# Shaping a nanobody against the toxin RelE

The surface this nanobody covers on RelE, a bacterial addiction module toxin, spans a strand, a loop and a helical stretch rich in lysine and arginine. Structures and binding outcomes here are all predictions, with no affinity measurements behind them.

Target sequence: MKVIKILPVRFYQEESGAIPVLKWLRELSKEDRKIIGDDIKVVQKDWSVGIGTSLVKSLGKSLWEVRSRLDNRIARILFCIESGEIILLHGFIKKTQKTPIQEIDLAIKRMKNYKRIL

Starting nanobody: DVQLVESGGGLVQAGGSLRLSCAASGFIFEDDSVYWGRQAPGKGREWVSGIIGGFDSTAYASSVKGRFTISRDNAKNTLYLQMNNLKPEDTALYYCVKDKDDGYSFFYLDGADDYWGQGTQVTVSS

The two are predicted to dock like this:
């Protein structure tokens, strides 16, 4: 069986032209970016056939999170699926186990804005 | 070593079109992020459009979105920029740029240590 659909990745862009996830990634070290990129690529490849629970977590309200383990930190990239594409909405690094509500609220705001502009 | 050679610039009237090309060598073209930057007279460098290597995702500066289309031909190691509905504000020296990092290179704005070509001049007359 060869039905593996690799989902396209798009980066949310604000009306101002800013691309917050790209800006955030550029501020990280080369090593951190590679780990995060590899993990996003796993999500691209495995979404259609099921994702393991250790890498991706549902946050409810159609919002998802990729968790990338960097040395002594965890990077979290919040995304949604829209029209068969992965839309990267927000990235941050926090030590807490639970994703802070303000990060979720920002991602939801961006997701709603993305859908409105479609 | 990384080599980037731009071509296709020129003088064009507002509303016109140009297609820029960048011949690339010295790296694994399809795996790395490549982008177009530009520098208008008296202004700093500005990113224009890029392809994010590992994902093959495209991104555009808001000033060119809808008018410019980036693409690449991995068999020819060539990056393209199709520029339509050109405006005098697009007048600049256009550079092909390869991000300094190999692999999941996430270009955006600051390309100080990136590999820059010599540039090709685009001049848009009113």
């Amino acid at each position: 069986m060869k039905v593996i659909k690799i989902l396209p990745v798009r980066f949310y862009q604000e009306e101002s032209g800013a691309i917050p996830v790209l800006k955030w990634l550029r501020e990280l070290s080369k090593e951190d970016r590679k780990i995060i990129g590899d993990d996003i690529k796993v999500v691209q490849k495995d979404w259609s056939v099921g994702i393991g629970t250790s890498l991706v977590k549902s946050l409810g309200k159609s919002l998802w999170e990729v968790r990338s383990r960097l040395d002594n930190r965890i990077a979290r990239i919040l995304f949604c699926i829209e029209s068969g594409e992965i839309i990267l909405l927000h990235g941050f690094i926090k030590k807490t186990q639970k994703t802070p509500i303000q990060e979720i609220d920002l991602a939801i705001k961006r997701m709603k804005n993305y859908k409105r502009i479609l | 070593d990384v080599q980037l050679v731009e071509s296709g610039g020129g003088l064009v009237q507002a509303g016109g079109s140009l297609r820029l090309s960048c011949a690339a060598s010295g790296f694994i073209f399809e795996d790395d992020s490549v982008y177009w930057g530009r520098q208008a007279p008296g202004k700093g460098r500005e990113w224009v459009s890029g392809i994010i290597g590992g994902f093959d995702s495209t991104a555009y500066a808001s000033s060119v979105k809808g008018r410019f289309t980036i693409s690449r031909d991995n068999a020819k190691n060539t990056l393209y920029l199709q520029m339509n509905n050109l405006k005098p504000e697009d007048t600049a020296l256009y550079y092909c740029v390869k991000d300094k990092d190999d692999g999941y290179s996430f270009f955006y704005l600051d390309g100080a240590d990136d590999y820059w070509g010599q540039g090709t001049q685009v001049t848009v007359s009113s």

Numbering is sequential along each chain rather than following an antibody scheme. Every mutation is in the binder, and each variant is built from and compared with the reference, the best design so far.

## 1. Positions 57 and 107

Q: After Ser57 to Thr and Phe107 to Asp, is the binder predicted to hold RelE more or less avidly?

A: More avidly, it seems. In CDR2, Thr57 keeps serine's hydrogen bond to the backbone of target Val9, adds one to Arg10, and packs against Val9 and Phe11. In CDR3, Phe107 only grazes target Leu22 and Arg26, whereas Asp107 rests against the oppositely charged Arg26. Either mutation could be responsible, and both enter the reference.

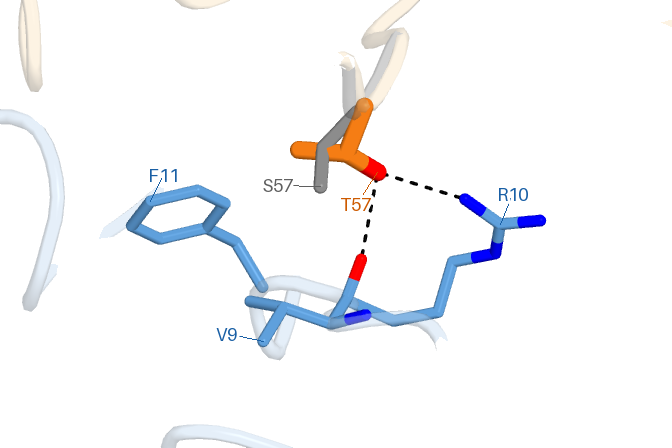
Ser57 to Thr beside target Val9, Arg10 and Phe11, with the old side chain gray, the new one orange and target residues blue. In every panel, a dashed line is a polar contact in that particular model; a bond that most other predictions lack is treated as absent in the text.

## 2. Positions 28 and 59

Q: Do Ile28 to Thr and Ala59 to Val leave RelE bound more firmly in the model?

A: Yes, more firmly. Position 28, in CDR1, makes no lasting contact either way. In CDR2, Ala59 just brushes target Ile19, while the larger valine packs against it. This hydrophobic contact is a plausible cause, though it is not isolated, and binder Asp107 also gains a salt bridge to target Arg26. Both mutations carry forward.

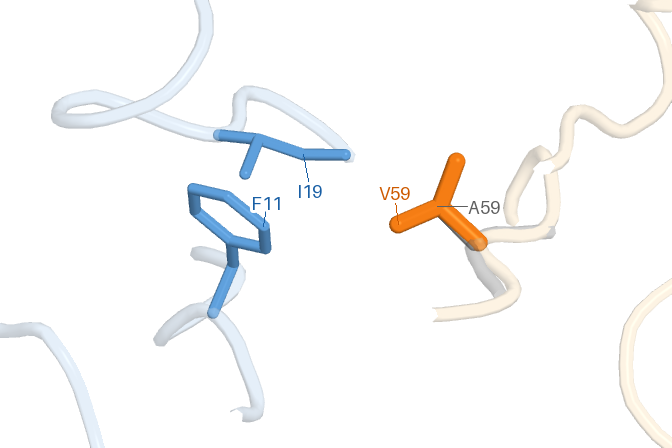
Ala59 to Val beside target Phe11 and Ile19.

## 3. Position 104

Q: Is Tyr104 to Phe a predicted improvement over the reference?

A: No, it is a large step backward. This CDR3 tyrosine lies along target Arg33, Lys34, Gly37, Asp38 and Lys41, hydrogen bonding to Asp38. Phenylalanine loses that bond and touches only Leu25, Arg33 and Gly37. The hydroxyl probably anchors the ring along the helix.

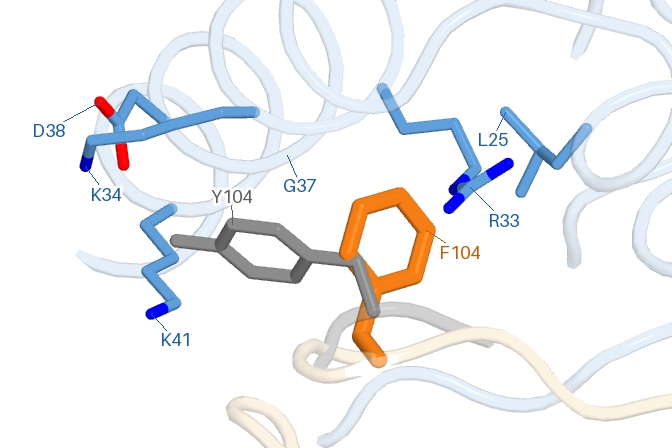
Tyr104 to Phe among target Leu25, Arg33, Lys34, Gly37, Asp38 and Lys41.

## 4. Positions 57 and 104

Q: After Thr57 to Asp and Tyr104 to Pro, is computed binding more or less avid?

A: Far less avid, and no reliable pose emerges. Proline lacks tyrosine's aromatic ring and hydroxyl, while aspartate would bring charge beside target Phe11. Their effects cannot be separated.

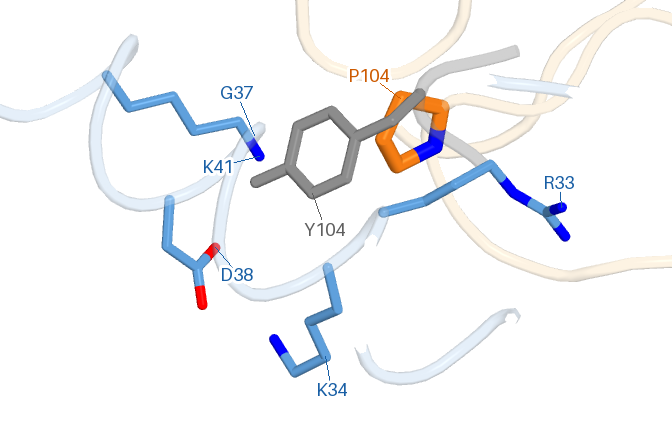
Tyr104 to Pro near target Arg33, Lys34, Gly37, Asp38 and Lys41.

## 5. Position 101

Q: Is Asp101 to Gln expected to hold RelE more firmly than the reference does?

A: No, much less firmly. Asp101, in CDR3, forms salt bridges with target Lys30 and Arg33. Neutral glutamine forms none and merely skims Arg26 and Arg33, suggesting that this basic patch needs a negative partner here.

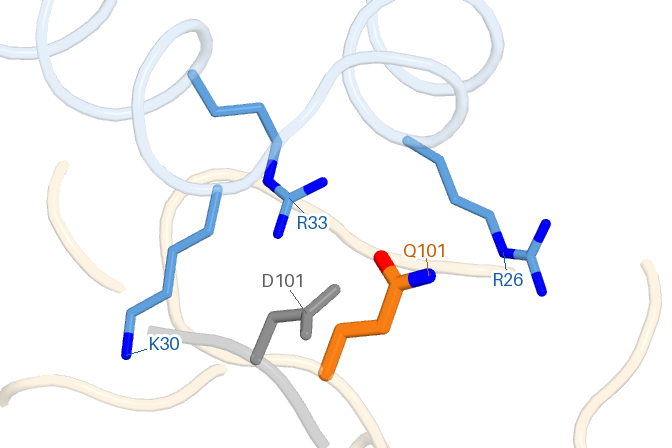
Asp101 to Gln near target Arg26, Lys30 and Arg33.

## 6. Positions 104 and 114

Q: Does pairing Tyr104 to Ser with Asp114 to Asn improve predicted binding?

A: No, it is a major setback, with no dependable pose. Serine has a hydroxyl but is probably too short to replace tyrosine along the target helix. Asp114, also in CDR3, has no stable target contact in the reference, and its share is unknown.

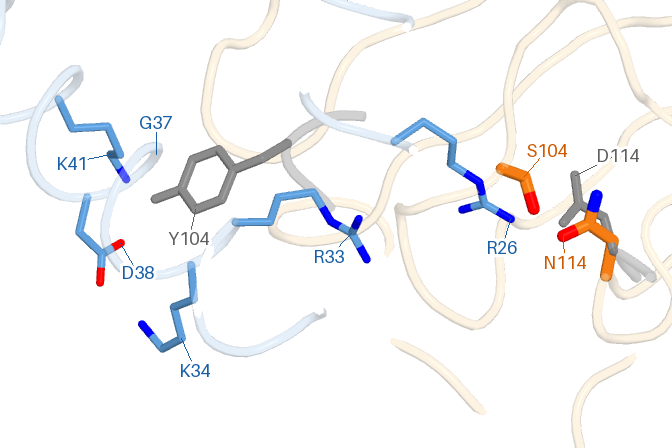
Tyr104 to Ser and Asp114 to Asn, laid onto the reference pose, with target Arg26, Arg33, Lys34, Gly37, Asp38 and Lys41.

## 7. Positions 100 and 107

Q: After Lys100 to Trp and Asp107 to Gln, is the modelled grip more or less avid?

A: Much less avid, it seems. In CDR3, tryptophan replaces a positive charge near target Arg26 with packing against it, which sounds helpful. But Gln107 gives up aspartate's salt bridge and hardly reaches Arg26. The added bulk, the lost bridge or both may be costly.

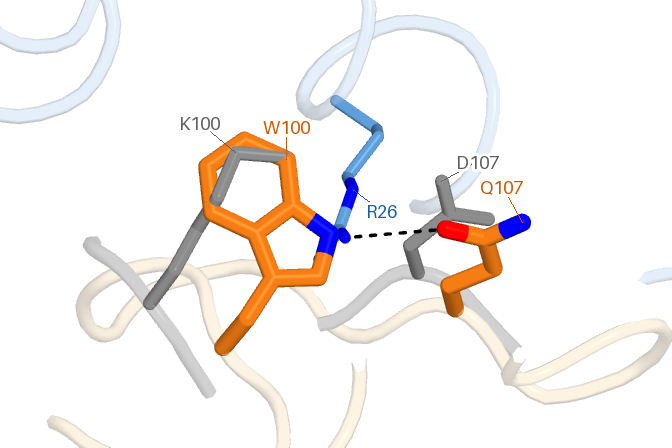
Lys100 to Trp and Asp107 to Gln around target Arg26.

## 8. Position 102

Q: Does Asp102 to Asn leave RelE more firmly bound in the prediction?

A: No, far less firmly, and the binder cannot be placed with confidence. In the reference, this CDR3 aspartate only brushes target Lys30, so the contacts do not explain the drop.

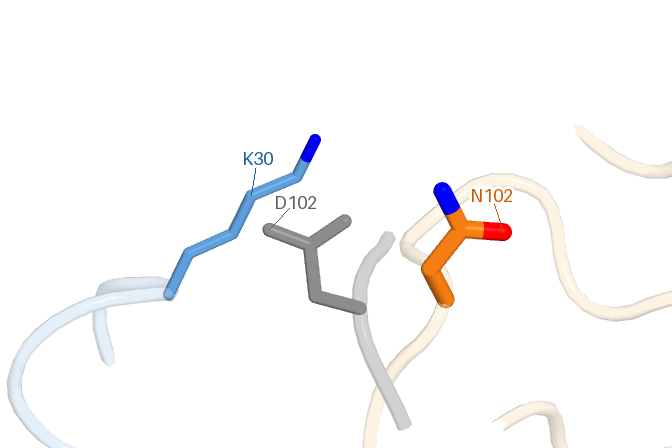
Asp102 to Asn near target Lys30.

## 9. Positions 104 and 108

Q: Is the variant with Tyr104 to Met and Tyr108 to Lys a computed improvement?

A: No, it falls far behind and has no trustworthy pose. In the reference, CDR3's Tyr108 packs against target Ala18, Ile19, Leu22 and Lys23 and hydrogen bonds to the Ile19 backbone. Lysine would add positive charge near Lys23, and Met104 cannot reproduce tyrosine's bond to target Asp38. Either could hurt.

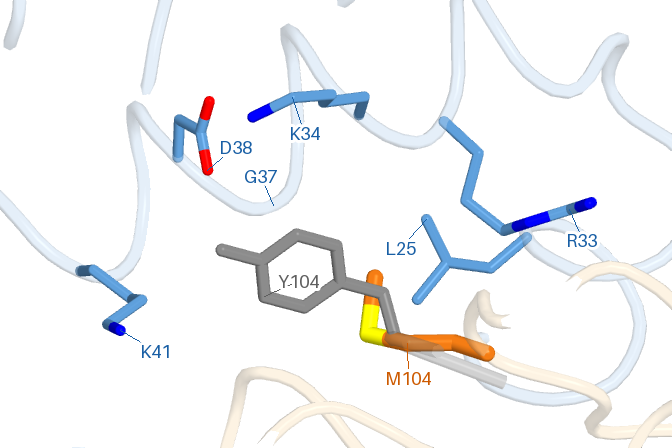
Tyr104 to Met, laid onto the reference pose, with target Leu25, Arg33, Lys34, Gly37, Asp38 and Lys41.

## 10. Position 99

Q: After Asp99 to Tyr, is binding expected to be more or less avid?

A: Far less avid, with no convincing pose. Asp99 makes no steady target contact in the reference, although it forms a salt bridge with target Arg26 in the starting design. Tyrosine might crowd CDR3 or remove a useful charge, but the contacts leave this open.

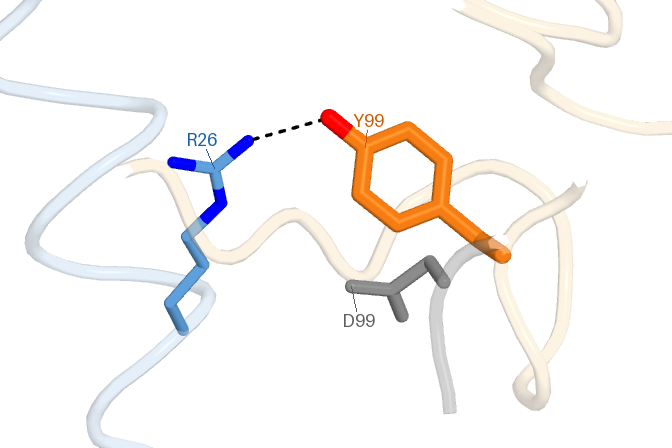
Asp99 to Tyr near target Arg26.

## 11. Positions 52 and 108

Q: Do Ile52 to Met and Tyr108 to Phe hold RelE more firmly in the model?

A: No, much less firmly. In CDR2, Met52 keeps isoleucine's contact with target Leu22 and adds Phe11. Phe108, however, loses the bond to the target's Ile19 backbone and leaves tyrosine's site for Arg26, while binder Trp47 also loses Ile19. The missing hydroxyl is a likely cause, but methionine may contribute.

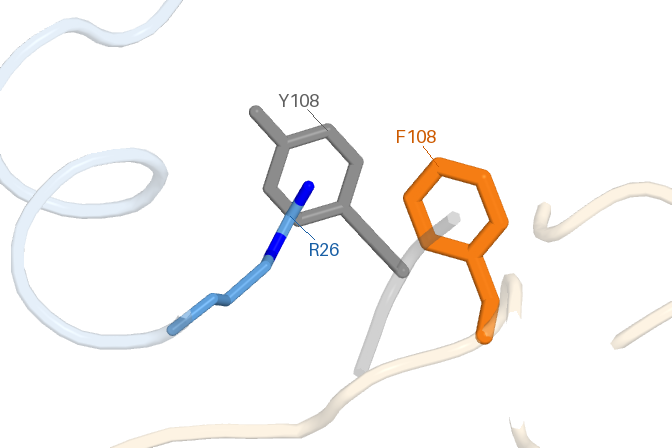
Tyr108 to Phe near target Arg26, with the old binder laid onto the new pose.

## 12. Positions 102 and 107

Q: Does combining Asp102 to Asn with Asp107 to Asn improve predicted binding?

A: No, it is on par, so the reference stands. Asn102 grazes target Arg33 instead of Lys30, and Asn107 still packs against Arg26 without the salt bridge. Neither charge appears essential here, and the contacts do not explain why Asn102 fares so much worse alone.

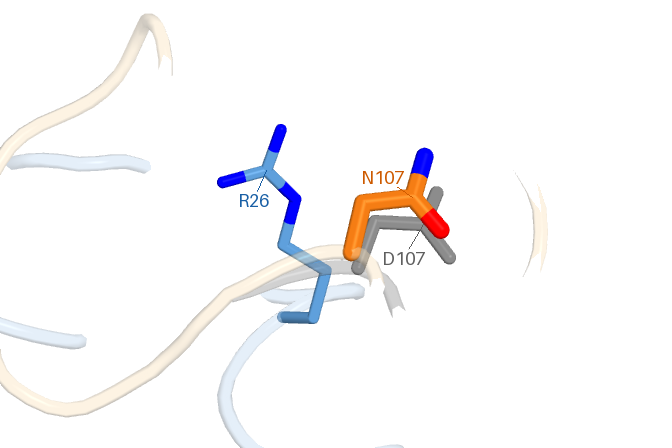
Asp107 to Asn beside target Arg26.

## 13. Position 52

Q: After Ile52 to Val, is the binder predicted to hold RelE more or less avidly?

A: More avidly, it seems. Valine packs against both target Phe11 and Leu22, where isoleucine touches only Leu22. Binder Ser105 trades its hydrogen bond to target Arg33 for bonds to the backbone of Leu22 and Arg26, and binder Asp107 loses its salt bridge. The smaller side chain may let the surrounding loops settle better. Val52 joins the reference.

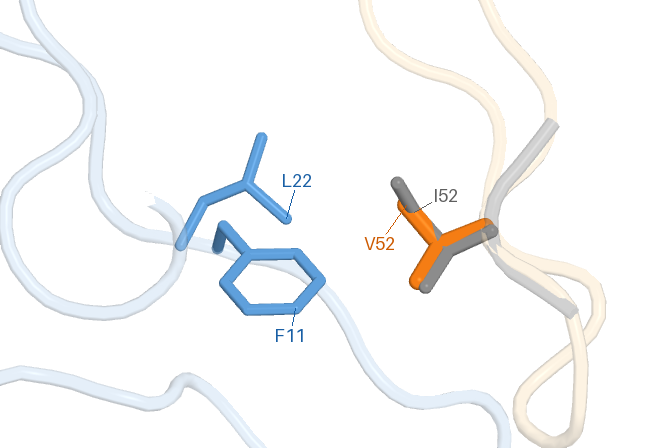
Ile52 to Val beside target Phe11 and Leu22.

## 14. Position 52

Q: Is Val52 to Phe expected to leave RelE bound more firmly?

A: No, far less firmly, and no reliable pose is found. An aromatic ring is probably too bulky for the space valine fills against target Phe11 and Leu22.

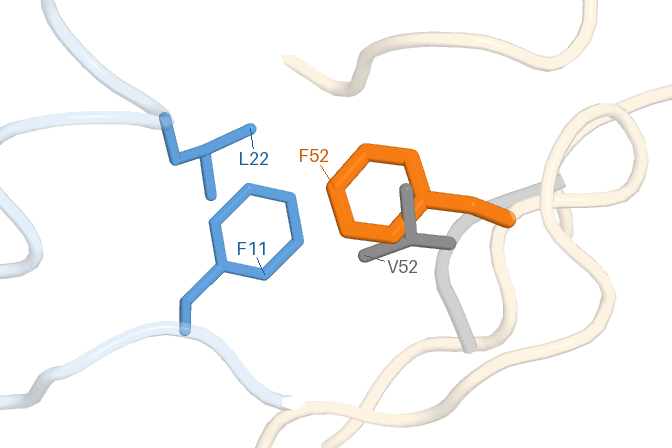
Val52 to Phe beside target Phe11 and Leu22.

## 15. Position 57

Q: Is Thr57 to Ser a predicted improvement over the reference?

A: No, it is about level, and threonine stays. Serine loses packing against target Val9 but keeps the backbone hydrogen bond and the Phe11 contact. The shared hydroxyl seems to matter more than threonine's methyl group.

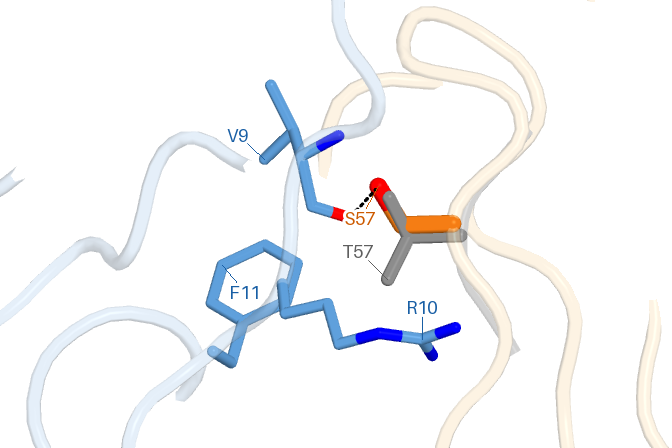
Thr57 to Ser beside target Val9, Arg10 and Phe11.

## 16. Position 104

Q: After Tyr104 to Ser, is computed binding more or less avid?

A: Far less avid, with no credible pose. Serine alone is enough to cause a large drop, suggesting that the hydroxyl needs tyrosine's ring to reach target Asp38 and cover the helix.

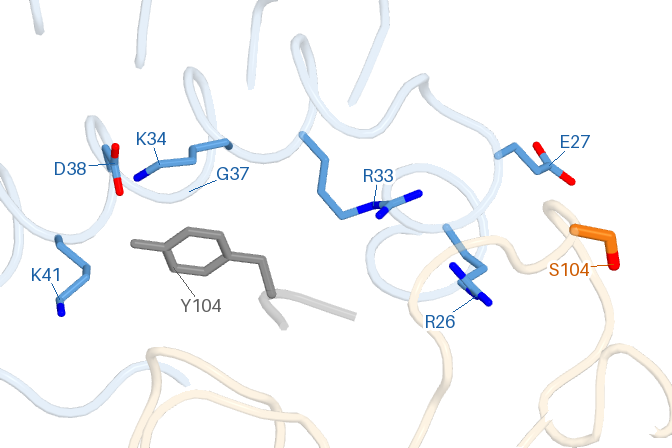
Tyr104 to Ser, laid onto the reference pose, with target Arg26, Glu27, Arg33, Lys34, Gly37, Asp38 and Lys41.

## What RelE asks of a binder

The best design is variant 13, carrying Thr28, Val52, Thr57, Val59 and Asp107. It is predicted to bind far better than the start, with a confidently modelled interface.

Final nanobody: DVQLVESGGGLVQAGGSLRLSCAASGFTFEDDSVYWGRQAPGKGREWVSGIVGGFDTTVYASSVKGRFTISRDNAKNTLYLQMNNLKPEDTALYYCVKDKDDGYSFDYLDGADDYWGQGTQVTVSS

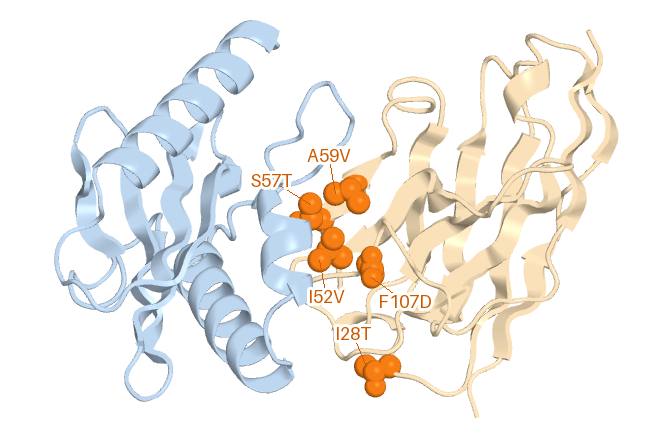
The whole final complex, with the target pale blue, the binder pale orange and side chains that differ from the start as orange spheres.

In CDR3, the predictions favor tyrosine at 104 to pack along the helix and bond to target Asp38, and aspartate at 101 to meet the basic patch of Arg26, Lys30 and Arg33. They also support keeping Tyr108 against target Ile19, though it is only ever changed alongside another residue. Position 107 seems to accept aspartate or asparagine.

In CDR2, they favor compact side chains: valine at 52 against target Phe11 and Leu22, serine or threonine at 57 for the Val9 backbone, and probably valine at 59 against Ile19. Binder Phe55, never varied, packs against both strand and helix.

The predictions argue against replacing Tyr104, neutralizing Asp101, placing a bulky ring at 52 or 99, or changing Asp102 to Asn on its own.